# Mutating a minibinder against a DUF192 domain-containing protein

The binder covers a patch of strands and loops, edged by a short stretch of helix, on a DUF192 domain-containing protein from a Rhodospirillaceae bacterium. Aromatic and aliphatic side chains lie there among charges of both signs.

Target sequence: MKKRLLFFSLIYLMFHQCSYAADFNISKISILRDGFPRHEFVVELATTEQERSLGLMFRKKLPQNRGMLFIYKSERVVRMWMKNTFIPLDMLFLDKNGFITHLVKETRPLSLEIISSMGNVLGVLELLGGTSEKLGIRIGDRVEHVAFGS

The starting binder, with 69 residues and three helices: MSNEYSHLPEEERQKLLEKELEETADELGVNFKDFSDEQFEAFKKAARKLVKKYGLSESYYERYVNGDQ

Every structure and effect described here comes from computational prediction, and none is measured. Each round compares one mutation with the working design, meaning the best design so far.

1. R63->A removes an arginine in the binder's third helix that rests against target E113 and forms a salt bridge with it. Is predicted binding tighter, looser or the same? Far looser. The variant cannot be placed on the target with any confidence. Alanine has neither the charge nor the reach of arginine, and either loss may matter. The working design keeps R63.

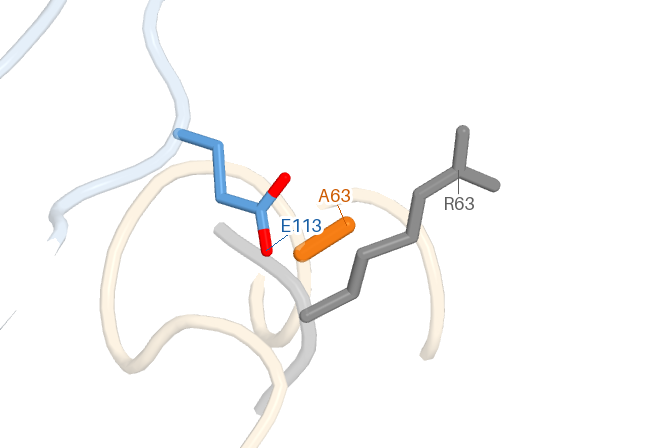
R63->A beside target E113, with the old side chain in gray, the new one in orange and the target in blue. Dashes in these pictures mark polar contacts in a single prediction; the description keeps to bonds found in a majority of the models.

2. Y64->L changes the next residue of that helix, a tyrosine that lies against target E113 and shares a backbone hydrogen bond with target I114. Would you expect a gain or a loss for binding? A gain, according to the prediction. Leucine makes the same contacts, so they do not explain the result; perhaps the smaller side chain sits more comfortably in the helix. L64 joins the working design.

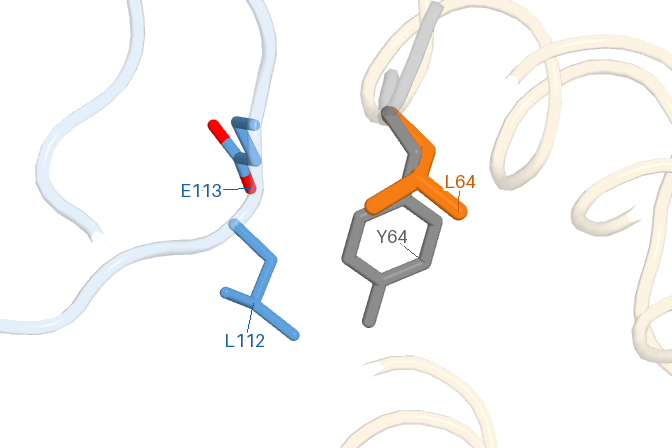
Y64->L with target L112 and E113.

3. F32->G strips the side chain from a binder loop residue that leans on target S53 and hydrogen-bonds through its backbone to target W81. How does this alter recognition of the target? Predicted recognition improves greatly. Glycine keeps the bond to W81 and gives up the S53 contact. Elsewhere, binder N31 loses its hydrogen bond to target K83, and binder L64 comes off target E113. Since contacts are only lost, the benefit may come from relieved crowding or from backbone angles that glycine adopts easily. G32 is carried forward.

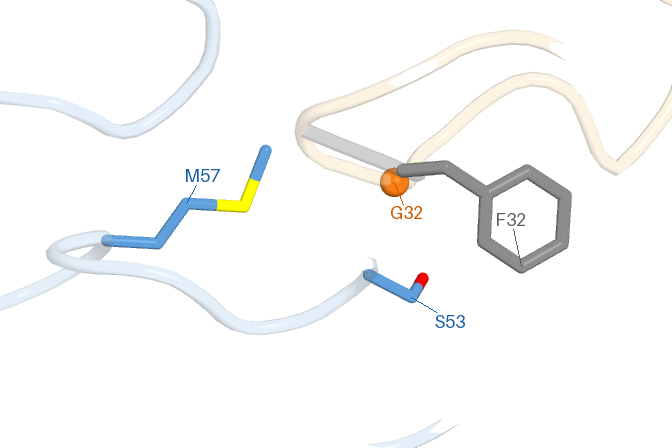
F32->G with target S53 and M57.

4. P9->S replaces a proline in an early binder loop that has no lasting contact with the target. In which direction does it push binding? Nowhere much: predicted binding stays put. Serine finds no steady partner either, which suggests that this loop's stiffness matters little to the interface. P9 stays.

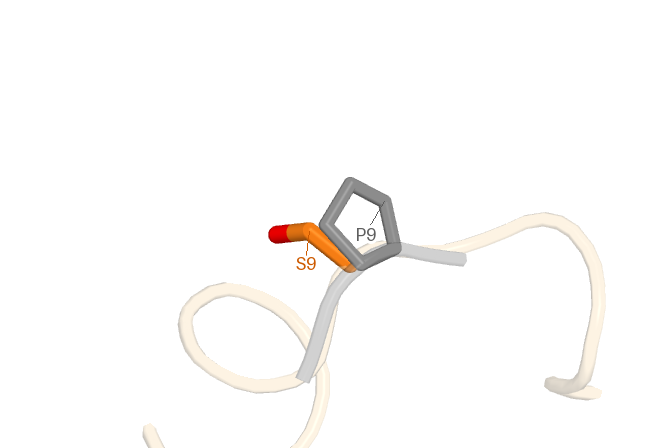
P9->S, with no target residue near enough to be drawn.

5. E18->R reverses a charge in the binder's first helix, where glutamate only grazes target R108 and L112. Does it strengthen the binder's hold? No, the modelled hold remains roughly where it was. Arginine just brushes L112, and probably neither side chain engages closely enough for its charge to count. E18 is retained.

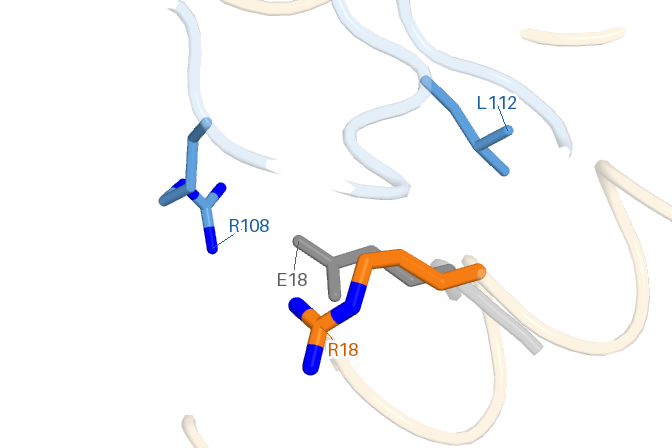
E18->R with target R108 and L112.

6. D68->Y puts an aromatic ring in the binder's tail, in place of an aspartate that scarcely reaches target E113. How does binding change? It is predicted to stay much as it is. Tyrosine settles against target V104 and I115, and binder Q69 gains contact with target M118. The cost of ordering a flexible tail may cancel what this packing offers. The working design keeps D68.

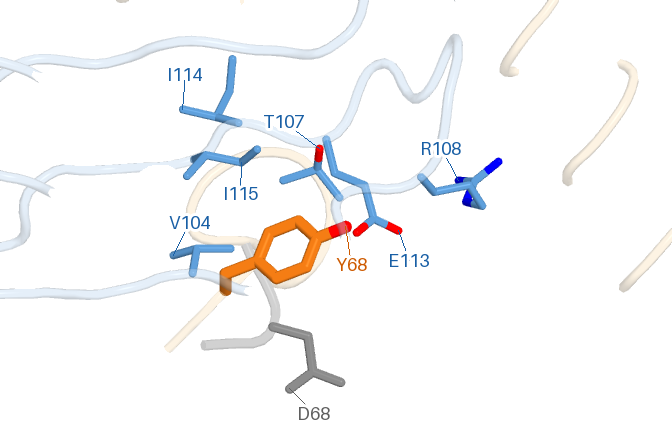
D68->Y with target V104, T107, R108, E113, I114 and I115.

7. E18->Y returns to the first-helix glutamate that skims target R108 and L112. What is your verdict: tighter, looser or the same? About the same, as computed. Tyrosine hydrogen-bonds to target S111 and to the backbone of L112, and also lies against L112. Exposed hydrogen bonds largely replace bonds to water, which may be why these add so little. E18 again remains.

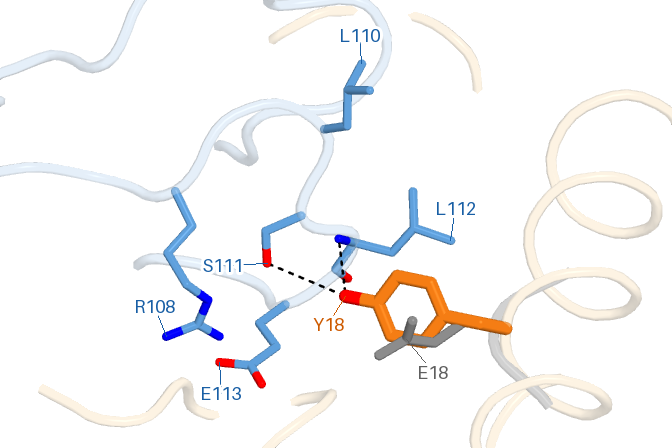
E18->Y with target R108, L110, S111, L112 and E113.

8. Q69->S shortens the binder's last residue, which at this stage hydrogen-bonds to target H102. Is that a gain or a loss, in your view? Seemingly neither; the prediction is a wash. Serine touches target M118 instead. A chain end is often mobile, so it can plausibly trade partners at little cost. Q69 is kept.

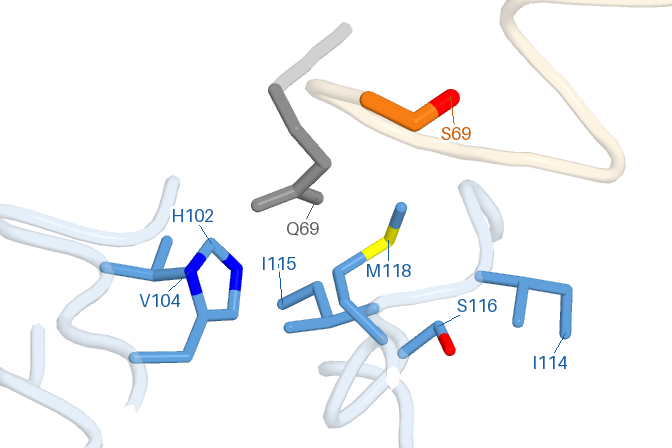
Q69->S with target H102, V104, I114, I115, S116 and M118.

9. D68->V swaps the tail aspartate, with its glancing approach to target E113, for a small branched hydrophobic residue. What happens to recognition? Modelled recognition is essentially unchanged. Valine makes no persistent contact with the target. With aspartate, tyrosine and valine faring alike, this position seems to contribute little, and D68 stays.

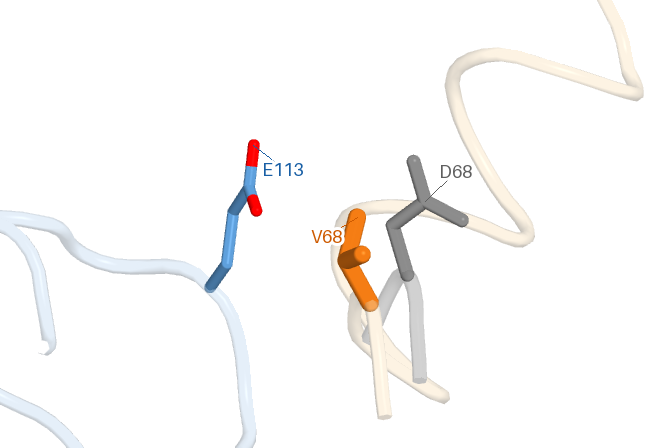
D68->V with target E113.

10. E22->K reverses the charge of a glutamate in the binder's first helix that forms a salt bridge with target K83. Which way does binding move? Steeply downward, in the prediction. The new lysine sits close to K83, so an attraction gives way to a pairing of positive charges. The lost bridge, the repulsion or both could be responsible, and this round alone cannot separate them. The working design keeps E22.

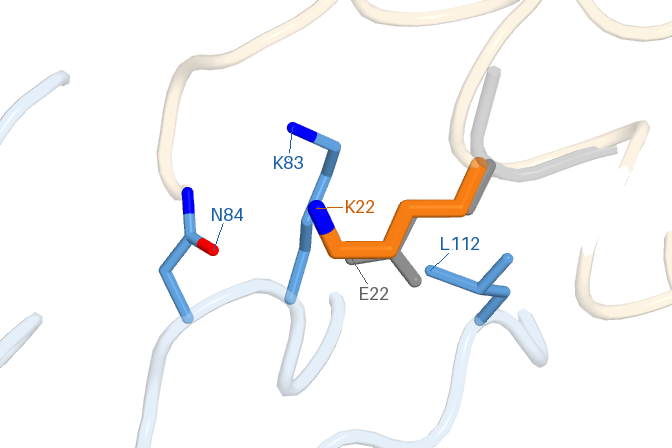
E22->K with target K83, N84 and L112.

11. A25->M lengthens a residue in the binder's first helix that hardly reaches target W81. Does the binder hold on more firmly? Yes, it is predicted to. Methionine lies against the tryptophan, while binder V30 loses its close contact with that residue. A long, flexible, nonpolar side chain suits a broad aromatic ring, and likely covers it better than alanine and the nearby valine do. M25 enters the working design.

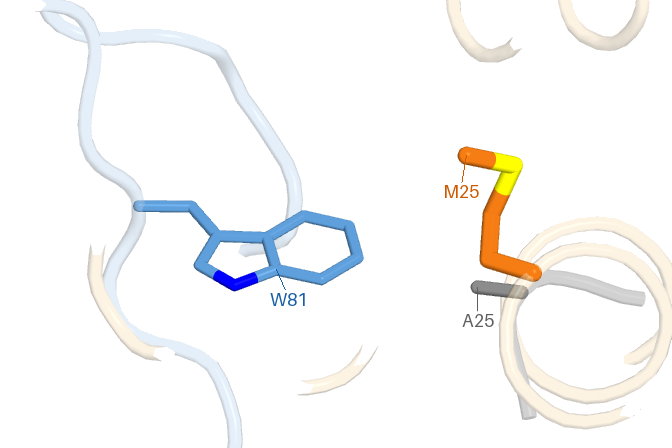
A25->M with target W81.

12. G67->Y adds a large side chain to a loop glycine after the binder's third helix, whose backbone hydrogen-bonds to that of target I114. Briefly, what does this do to binding? It leaves computed binding about as it is. Tyrosine preserves the backbone bond, nestles against target V104, E113 and I115, and hydrogen-bonds to the backbone of target R108. The added contacts bring no evident benefit, so the backbone pairing common to both residues may be what matters. G67 remains.

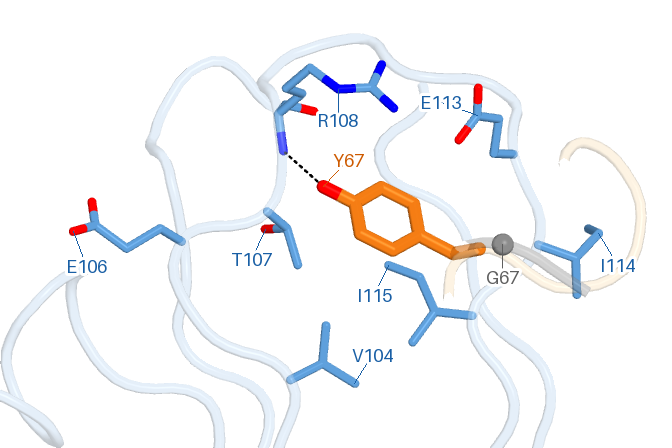
G67->Y with target V104, E106, T107, R108, E113, I114 and I115.

13. E22->S puts a small neutral residue in place of the first-helix glutamate that pairs with target K83. Tighter, looser or the same? Predicted binding is much the same. Serine hydrogen-bonds to K83, so the salt bridge itself appears dispensable, perhaps because binder D26 also offers K83 a negative charge. This points to repulsion as the likelier cause of the large loss in round 10. E22 stays in the working design.

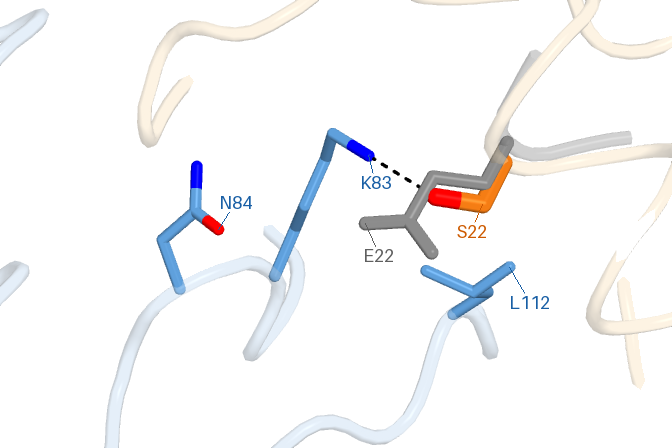
E22->S with target K83, N84 and L112.

14. V30->W enlarges a binder loop residue that now makes only faint contact with target W81. Would you call it a gain or a loss? A predicted loss. Despite its size, the new tryptophan also only grazes W81, and binder L21 loses its packing against target L112. The extra bulk may shift the first helix while supplying nothing in return. V30 is retained.

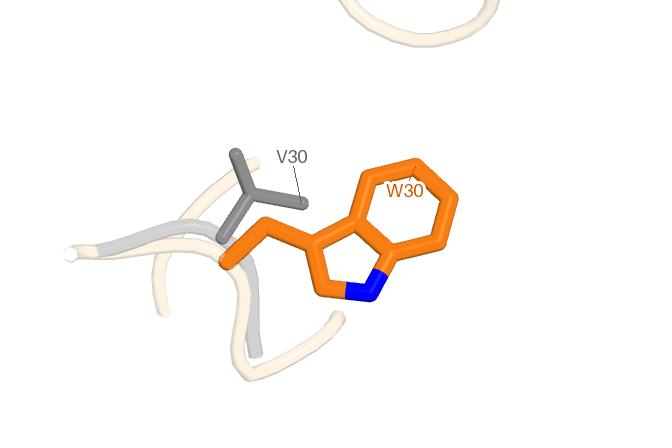
V30->W, with no target residue close enough to be shown.

15. Q69->N trims the binder's terminal glutamine, which in the current working design rests on target M118. How does recognition respond? It is predicted to be about unchanged. Asparagine has no stable contact with the target. Together with the serine variant, this suggests that contacts at the chain end are incidental. Q69 stays.

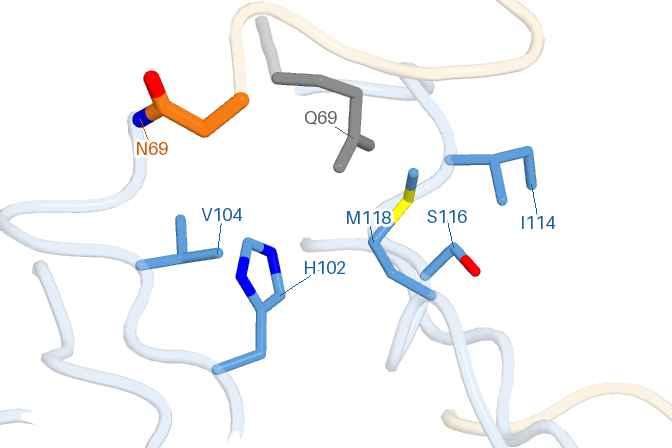
Q69->N with target H102, V104, I114, S116 and M118.

16. F43->W widens an aromatic residue in the binder's second helix that sits against target W81 and I114. Does it strengthen the hold? No, expected binding stays roughly level. Tryptophan keeps those contacts and adds a hydrogen bond to the backbone of target L112, but binder R63 loses its packing and salt bridge with target E113. The changes may offset each other, or R63 may matter for more than that bridge. The working design keeps F43.

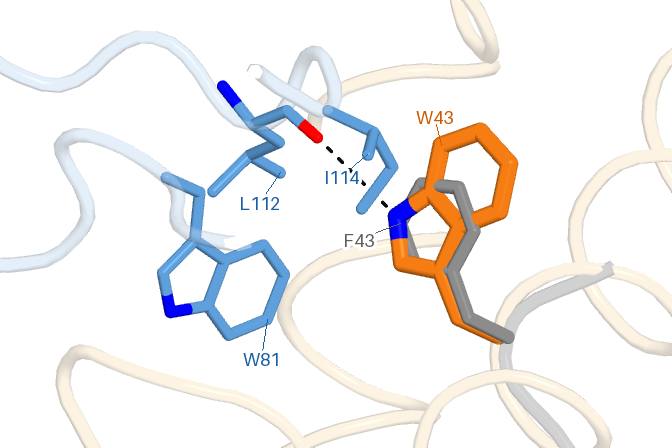
F43->W with target W81, L112 and I114.

The best design overall carries Y64->L, F32->G and A25->M. It is predicted to bind far better than the start, and its interface is modelled with confidence.

Final sequence: MSNEYSHLPEEERQKLLEKELEETMDELGVNGKDFSDEQFEAFKKAARKLVKKYGLSESYYERLVNGDQ

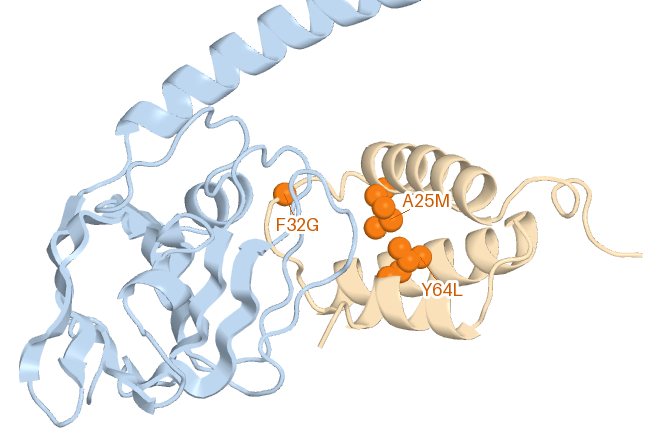
The whole final complex, with the target in pale blue, the binder in pale orange and the side chains that differ from the start as orange spheres.

The predictions favor a binder that lays a loop along the target's R79 to W81 segment and secures it through backbone hydrogen bonds. Glycine suits binder position 32 far better than phenylalanine. Next to it, binder K33 forms a salt bridge with target E126, binder D34 engages target R52 and Y72, and binder D37 pairs with target R76. Binder F35 and F40 lie against target R79 and I114. These neighbouring residues are never mutated here, so their importance is inferred from the modelled contacts alone.

Over target W81 and I114, the predictions favor nonpolar side chains that fit: methionine at binder position 25 to reach W81, and an aromatic ring at 43, where phenylalanine and tryptophan do about equally well. Binder positions 64 and 67 pair their backbones with target I114, and leucine is preferred to tyrosine at 64. Among the charged positions, the favored choices are arginine at binder 63, facing target E113, and an acidic or small polar residue at binder 22, which joins D26 in facing target K83.

The changes predicted to harm binding are a positive charge at binder position 22, alanine at 63 and the bulk of tryptophan at 30. The substitutions tried at binder positions 9, 18, 67, 68 and 69 make little predicted difference, even when they add contacts.